Side-chain replacements at a nanobody interface with single-stranded DNA-binding protein

A loop tyrosine, offering both an aromatic ring and hydrogen-bonding groups, is the most distinctive residue of the site examined here. It lies near a set of aliphatic strand residues on the target, the single-stranded DNA-binding protein of Pasteurellaceae. The binder is a 123-residue nanobody. All structures and outcomes described here are computed predictions, untested by experiment.

Target sequence: MSNQNINQYLLKVQVFATSRIDERSGVSQKTGKDWFIRTQEAYIDLGGQFPVMVKIPLQKDQIPYGPGNYYVQSG

Starting nanobody: QVQLQESGGGLVQAGGSLRLSCTTSGLTDGLLVLSWFRQAPGEEREFVGAIARLDGSTDYADSVKGRFTISRDNAKNTFYLQMNSLKTEDTAVYYCAAIVLDPRRGRRIFEYWGQGTQVTVSS

Predicted complex (target, then binder):
């Protein structure tokens, strides 16, 4: 992510040092395959009174996002 | 390609109800949040509410709390904004927006917007 404009601080995702990482795994009874779910807590300011908590999906071997601001790009 | 399309807008009397739809296509497993915004003539865009993808938790602007509800129908790839007890102050173009982490684009975070649907509340 890049900071494209300091005055365009409308949408960003924040990760804090205290953000939780949740990880769960198992074996599917339907397919017999291993599965895992790994998420990292983050917050996005959408213009309401408080930021909205979101959970960032992490790949199995991904290093989690460090604390900081991750600016949203036009898609 | 991510695409969002709002529908369901129209003219409604004050005190009435209206349900907006945001039909999505091309969303990946990286959707973080789906949000509704509105913009009245001569005003800045205003946050209305949001629903987080993974836990379904919702948040609303104070001006609409208790009157508006966001929901999701996964089978139809559609998010809804149920608007009850409408007031003339709710007149605006309503937009849905998706905040998406795209694993195929360097795991960057992107916003996608619909084109909007007009809601007009008459007294």
């Amino acid at each position: 992510m890049s900071n494209q404009n300091i005055n365009q601080y409308l949408l960003k995702v924040q990760v804090f040092a205290t953000s939780r990482i949740d990880e769960r795994s198992g074996v599917s009874q339907k397919t017999g395959k291993d599965w895992f779910i790994r998420t990292q807590e983050a917050y996005i300011d959408l213009g309401g009174q408080f930021p909205v908590m979101v959970k960032i999906p992490l790949q199995k071997d991904q290093i989690p996002y460090g604390p900081g601001n991750y600016y949203v790009q036009s898609g | 390609q991510v695409q969002l399309q709002e529908s369901g807008g129209g003219l409604v009397q004050a005190g009435g109800s209206l349900r907006l739809s945001c039909t999505t296509s091309g969303l990946t497993d990286g959707l973080l949040v789906l949000s509704w915004f509105r913009q009245a003539p001569g005003e800045e865009r205003e946050f209305v509410g949001a629903i987080a993808r993974l836990d379904g938790s919702t948040d609303y602007a104070d001006s609409v709390k208790g009157r508006f509800t966001i929901s999701r129908d996964n089978a139809k790839n559609t998010f809804y904004l149920q608007m009850n007890s409408l007031k003339t102050e709710d007149t605006a173009v309503y937009y849905c927006a998706a905040i998406v982490l795209d694993p195929r684009r360097g795991r960057r975070i992107f916003e996608y917007w619909g084109q909007g649907t007009q809601v007009t509340v008459s007294s």

Numbering is sequential along each chain and follows no antibody scheme. In the starting model, the binder's third complementarity-determining region (CDR3) meets that tyrosine, target Y65, and pairs its backbone with that of target Q73 and G75. Binder L32 in CDR1 and L54 in CDR2 rest on target V54 and K55, respectively, while framework residues F37 and F47 cover target L46. Each round modifies the running best, which is initially this design.

(1) With the starting design as the baseline, L32→E/A50→F/D59→V sharply lowers predicted affinity. Beforehand, binder L32 rests on target V54, while in CDR2 A50 grazes target L46 and V52, and D59 grazes target F50 and V52. The variant cannot be placed reliably on the target, so its contacts are unknown. A carboxylate beside valine or crowding by the new ring could be responsible, but the replacements cannot be separated, and none is kept.

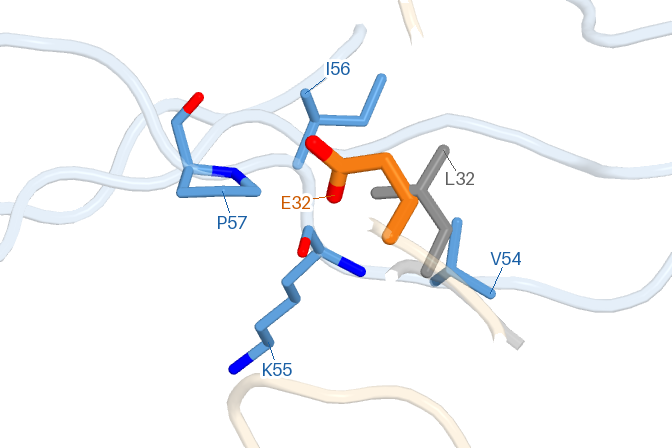
Binder L32→E beside target V54, K55, I56 and P57, with the old side chain in gray, the new one in orange and target residues in blue. Only one of the repeated predictions is pictured each time, with dashes for its possible hydrogen bonds; the text goes by what most predictions agree on, which may be fewer bonds.

(2) The S57→N/P103→Y/R107→G variant should bind more tightly than the running best. In CDR3, P103 has no lasting contact, whereas Y103 lies against target P57 and Q59 and hydrogen-bonds to the P57 backbone. G107 gives up the arginine's bonds to target P57 and Q62 but retains the backbone bond to Y65. Binder L32 gains target I56, and binder position 57 stays disengaged. The tyrosine plausibly takes over surface that the arginine vacates, although no replacement can be credited alone. All three are carried forward.

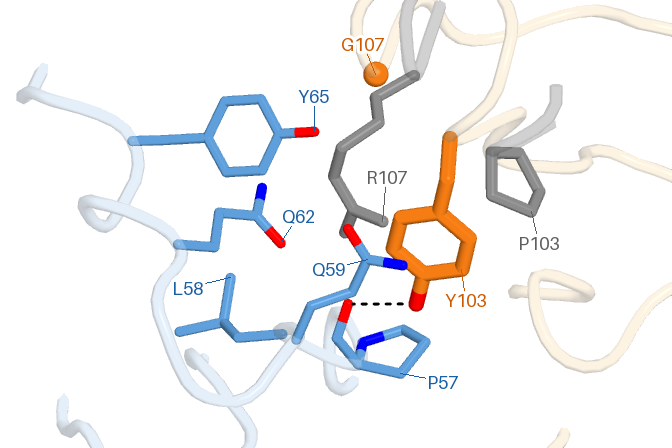
Binder R107→G and P103→Y with target P57, Q59, Q62 and Y65.

(3) In the model, the V33→T variant engages the target about as strongly as the running best does. Valine at this CDR1 position leans on target L46; threonine, similar in shape but more polar, only brushes I44, L46, V52 and V54. Binder L32 meanwhile picks up target I44, which may offset the looser fit. V33 stays.

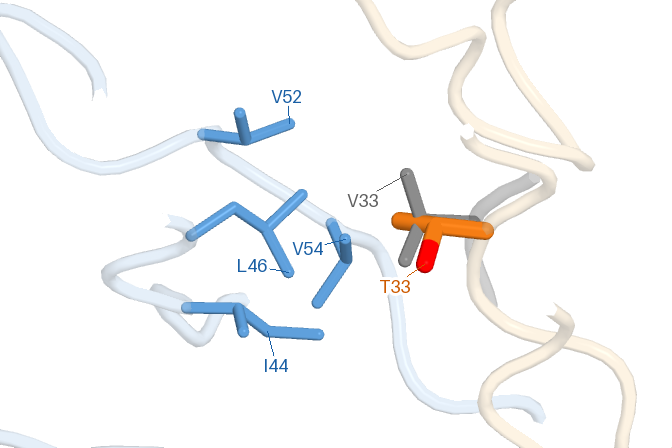
Binder V33→T among target I44, L46, V52 and V54.

(4) Introduced into the binder, L32→V/L54→K/Y103→V severely compromises predicted affinity. In the running best, binder L32 contacts target I56, L54 lies along target K55, and Y103 engages target P57 and Q59. No dependable binding geometry emerges for the variant. Shorter side chains at 32 and 103 may surrender packing, and a lysine facing target K55 may be repelled, but the share of each is unresolved. The set is discarded.

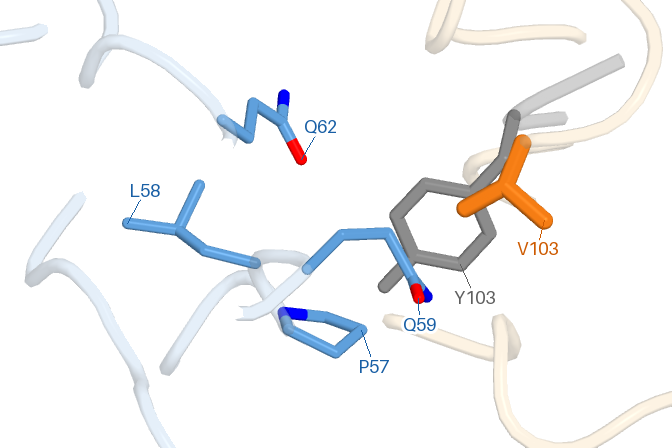
Binder Y103→V near target P57, L58, Q59 and Q62.

(5) Relative to the running best, L101→V raises computed affinity. Leucine at this CDR3 position presses against target Y65, whereas valine makes only glancing contact with I56 and Y65, so the contacts do not explain the gain. A smaller, β-branched residue might relieve crowding or restrain the loop. V101 joins the running best.

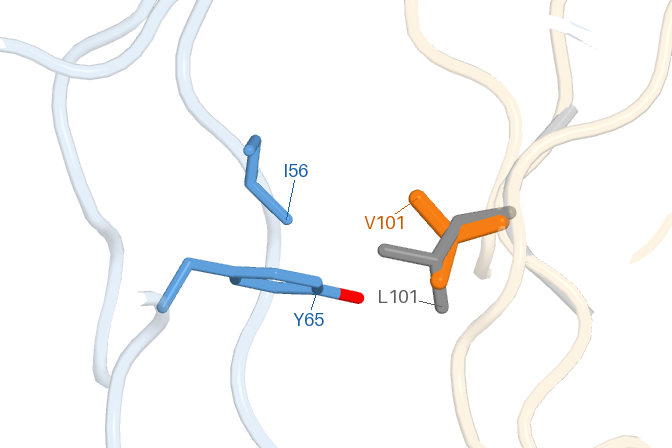
Binder L101→V beside target I56 and Y65.

(6) The I99→V variant is expected to bind about as well as the running best. Either side chain at this CDR3 position sits against target I44 and V72, suggesting that the additional carbon of isoleucine contributes little on this nonpolar patch. I99 is retained.

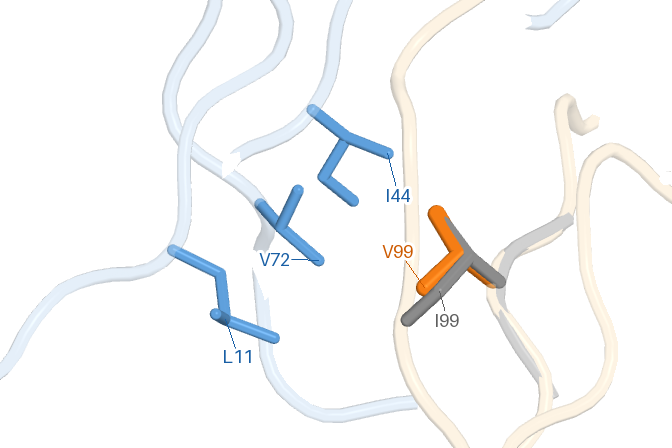
Binder I99→V with target L11, I44 and V72.

(7) The R108→K variant is modelled as engaging the target about as strongly as the running best. Both arginine and lysine at this CDR3 position merely skim target Q73. Exchanging one long cation for another at so marginal a contact apparently matters little, and R108 remains.

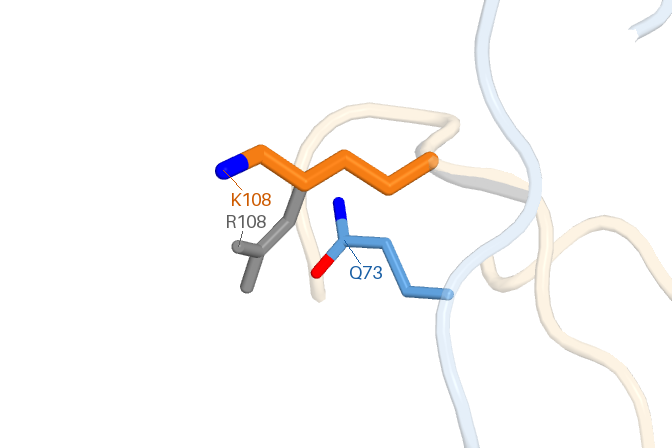
Binder R108→K next to target Q73.

(8) Placed in CDR3, E111→P gives a predicted affinity that is greatly reduced. Binder E111 lies against target V72 and forms main-chain hydrogen bonds with Q73 and G75. Proline touches target L11, Q73 and S74 but makes none of those bonds. The disturbance spreads: binder I109 loses its backbone bond to target Q73, F110 its packing on that residue, and I99 its contact with target V72. Lacking an amide hydrogen and restricting the backbone, proline probably breaks the strand-like pairing between the chains. E111 is kept.

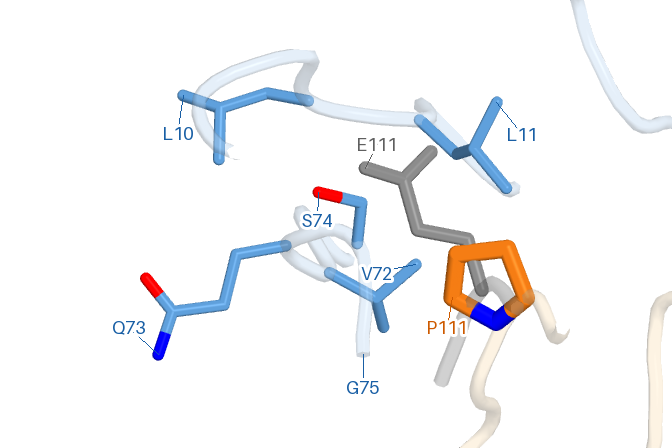
Binder E111→P with target L11, V72, Q73, S74 and G75.

(9) Against the running best, D55→S keeps predicted affinity near baseline. The CDR2 aspartate only grazes target M53, and serine finds no persistent partner. The position appears peripheral, with little depending on its charge, and the replacement is not adopted.

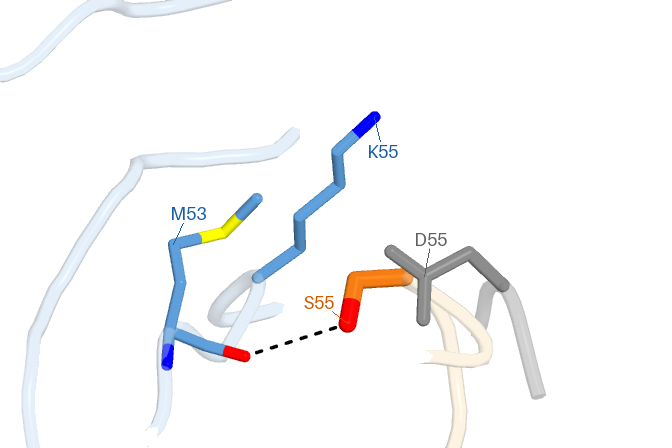
Binder D55→S near target M53 and K55.

(10) The Y112→L variant should bind far less tightly than the running best. Both residues, at the end of CDR3, rest on target G75, and binder L54 even gains target P57, so the contacts leave the loss unexplained. A flat ring may cover glycine better than a branched chain does, or may support the conformation of CDR3. Y112 stays.

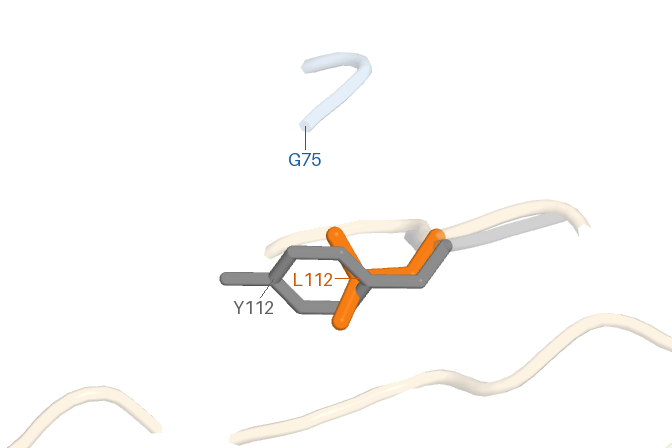
Binder Y112→L beside target G75.

(11) The V33→R variant is predicted to engage the target less strongly than the running best does. Binder V33 by now only brushes target I44 and V54. Arginine makes fuller contact, with I44 and V52, but the nanobody shifts: framework F37 leaves target L46, and F47 leaves L46 and G47. Accommodating a long, charged side chain on this nonpolar surface seems to cost more than it adds, and valine is retained.

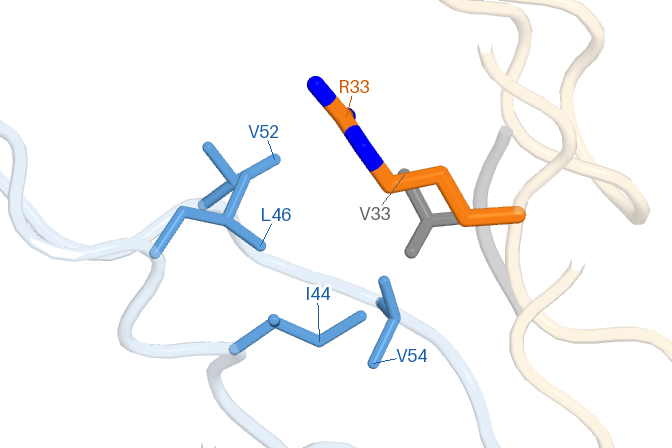
Binder V33→R among target I44, L46, V52 and V54.

(12) Introduced into CDR3, I109→F improves computed affinity. Isoleucine contacts target V13 and V72; phenylalanine keeps these, along with the backbone bond to Q73, and extends to I56, Y65 and Y70. Binder V101 also settles on target P57, and R108 on target Q73. The larger ring appears to fill a hollow lined with aliphatic and aromatic side chains that isoleucine only partly occupies. F109 is carried forward.

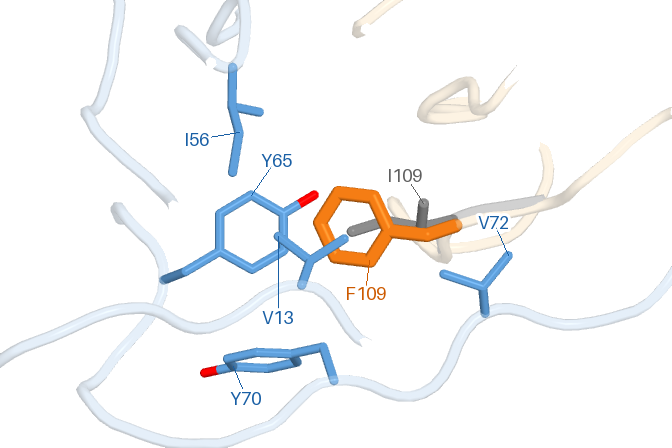
Binder I109→F with target V13, I56, Y65, Y70 and V72.

(13) With the running best as the baseline, G107→H leaves modelled affinity essentially level. Histidine preserves the backbone bond to target Y65, hydrogen-bonds to Q59 and leans on Q62, while binder I99 loses target L11. Polar contacts with a loop may do little more than replace interactions with water. G107 remains.

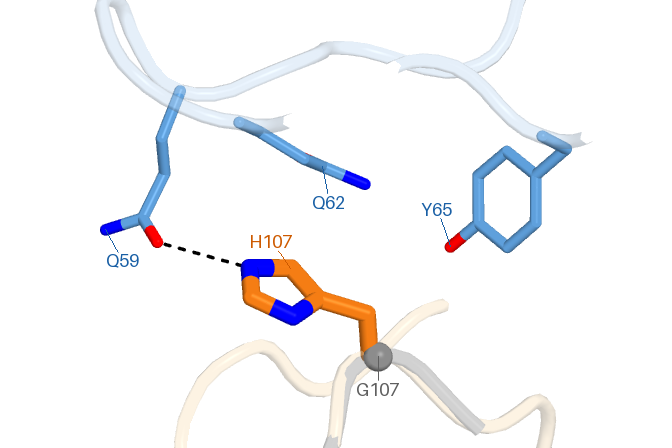
Binder G107→H near target Q59, Q62 and Y65.

(14) The I99→V variant, now made alongside F109, should bind about as well as the running best. Isoleucine here reaches target L11 as well as I44 and V72, and valine gives up only L11. As in round 6, the shorter side chain seems sufficient, which suggests that the L11 contact is dispensable. The running best is unchanged.

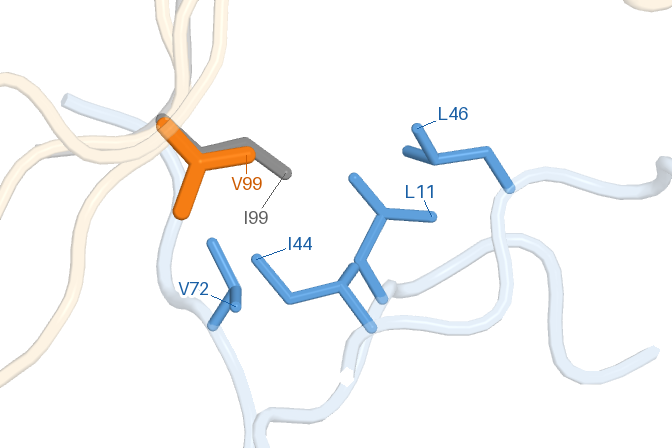
Binder I99→V with target L11, I44, L46 and V72.

(15) In the prediction, the D59→P variant engages the target about as strongly as the running best does. Aspartate lightly touches target F50 and V52, whereas proline sits more firmly on V52, to no evident advantage. Unlike binder position 111, this one makes no backbone bond to the target, which may be why it tolerates proline. D59 is kept.

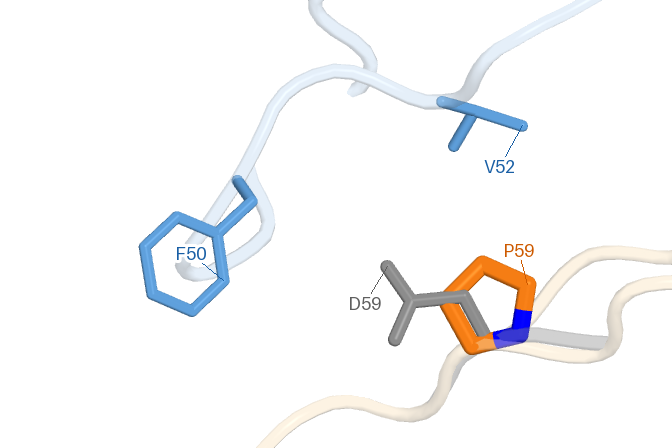
Binder D59→P beside target F50 and V52.

(16) Introduced into the binder, F109→L compromises predicted affinity. Leucine holds target V13, Y70 and V72 and the backbone bond to Q73, but falls short of I56 and Y65. Binder L32 also loses target V54, and R108 its packing against target Q73. Together with round 12, this implies that the hollow rewards the size and shape of a ring beyond hydrophobicity alone. F109 stays.

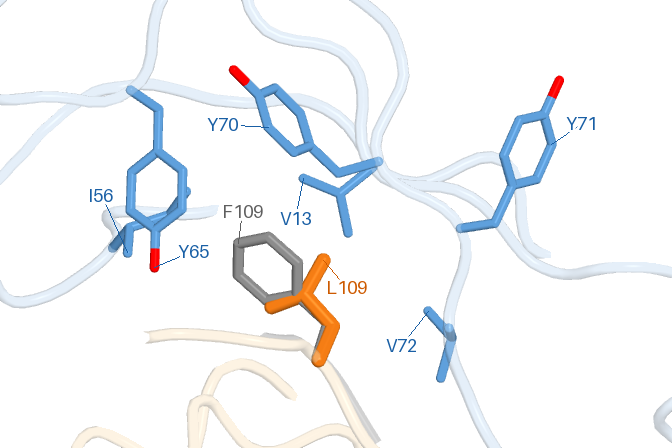
Binder F109→L with target V13, I56, Y65, Y70 and V72.

(17) Compared with the running best, Y103→R/R108→K/F109→L lowers expected affinity. Binder R103 rests on target Q59, as Y103 does at this stage. K108 only skims target Q73, where R108 now packs and hydrogen-bonds, and L109 again misses target I56 and Y65. Since F109→L is unfavorable alone, it may suffice to explain the decline, leaving the effects of the other replacements uncertain. None is adopted.

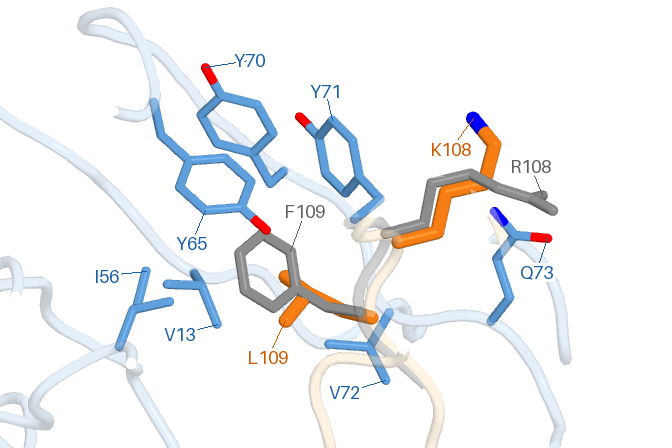
Binder F109→L and R108→K with target V13, I56, Y65, Y70, V72 and Q73.

(18) The L32→K variant is expected to bind less tightly than the running best. Leucine spans target V54 and I56, whereas lysine holds no stable contact. Binder L31 takes up target V54, but V101 loses its packing on target P57 and R108 its packing on target Q73. The charged side chain probably prefers solvent to this hydrophobic strand, a reading compatible with rounds 1 and 4, where L32 is replaced along with other residues. Leucine is retained.

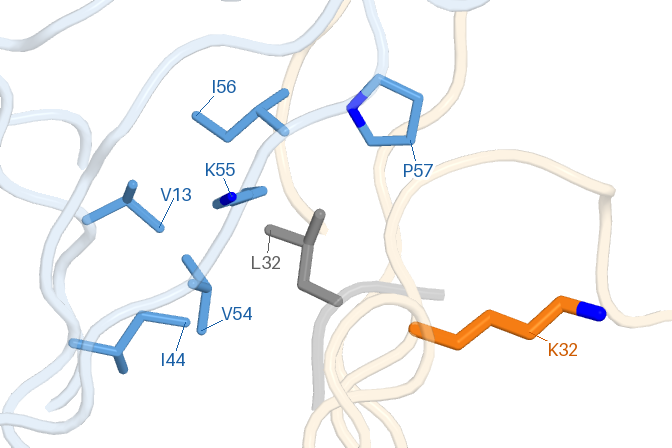
Binder L32→K near target V54, K55, I56 and P57.

The best design overall is the one reached in round 12. It carries S57→N/L101→V/P103→Y/R107→G/I109→F, has a confidently modelled interface, and is predicted to bind far more tightly than the starting nanobody.

Final sequence: QVQLQESGGGLVQAGGSLRLSCTTSGLTDGLLVLSWFRQAPGEEREFVGAIARLDGNTDYADSVKGRFTISRDNAKNTFYLQMNSLKTEDTAVYYCAAIVVDYRRGGRFFEYWGQGTQVTVSS

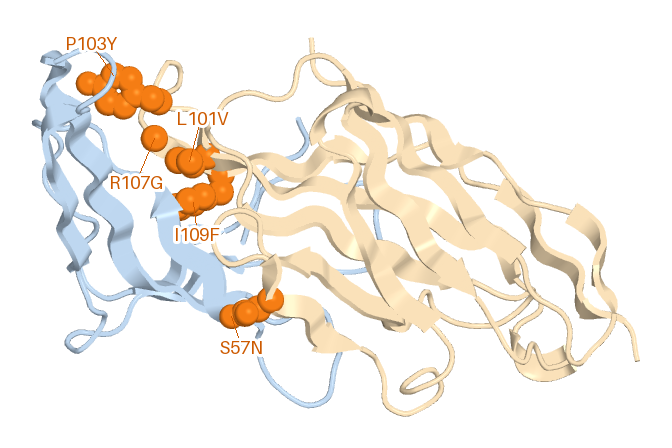
The whole final complex, with the target in pale blue, the binder in pale orange and the side chains that differ from the start as orange spheres.

Against this target, the predictions favor a binder that combines backbone pairing with closely fitted hydrophobic side chains. CDR3 carries much of the interface: the main chain at binder positions 109 and 111 bonds to target Q73 and G75, and phenylalanine at 109 reaches across target V13, I56, Y65, Y70 and V72. Tyrosine is preferred to leucine at binder position 112, and valine to leucine at 101, for reasons the contacts do not settle, while either isoleucine or valine serves at 99. Binder N57, Y103 and G107 are supported only as a group.

Outside CDR3, the models favor leucine at binder position 32 over target V54 and I56, a small residue at 33, and framework F37 and F47 left seated on target L46. The single replacements tried at binder positions 55, 59, 107 and 108 make little difference, even when they add contacts. The changes to avoid, on these predictions, are proline at 111, loss of the ring at 109 or 112, and long, charged side chains at 32 or 33, where the binder faces the target's nonpolar strands.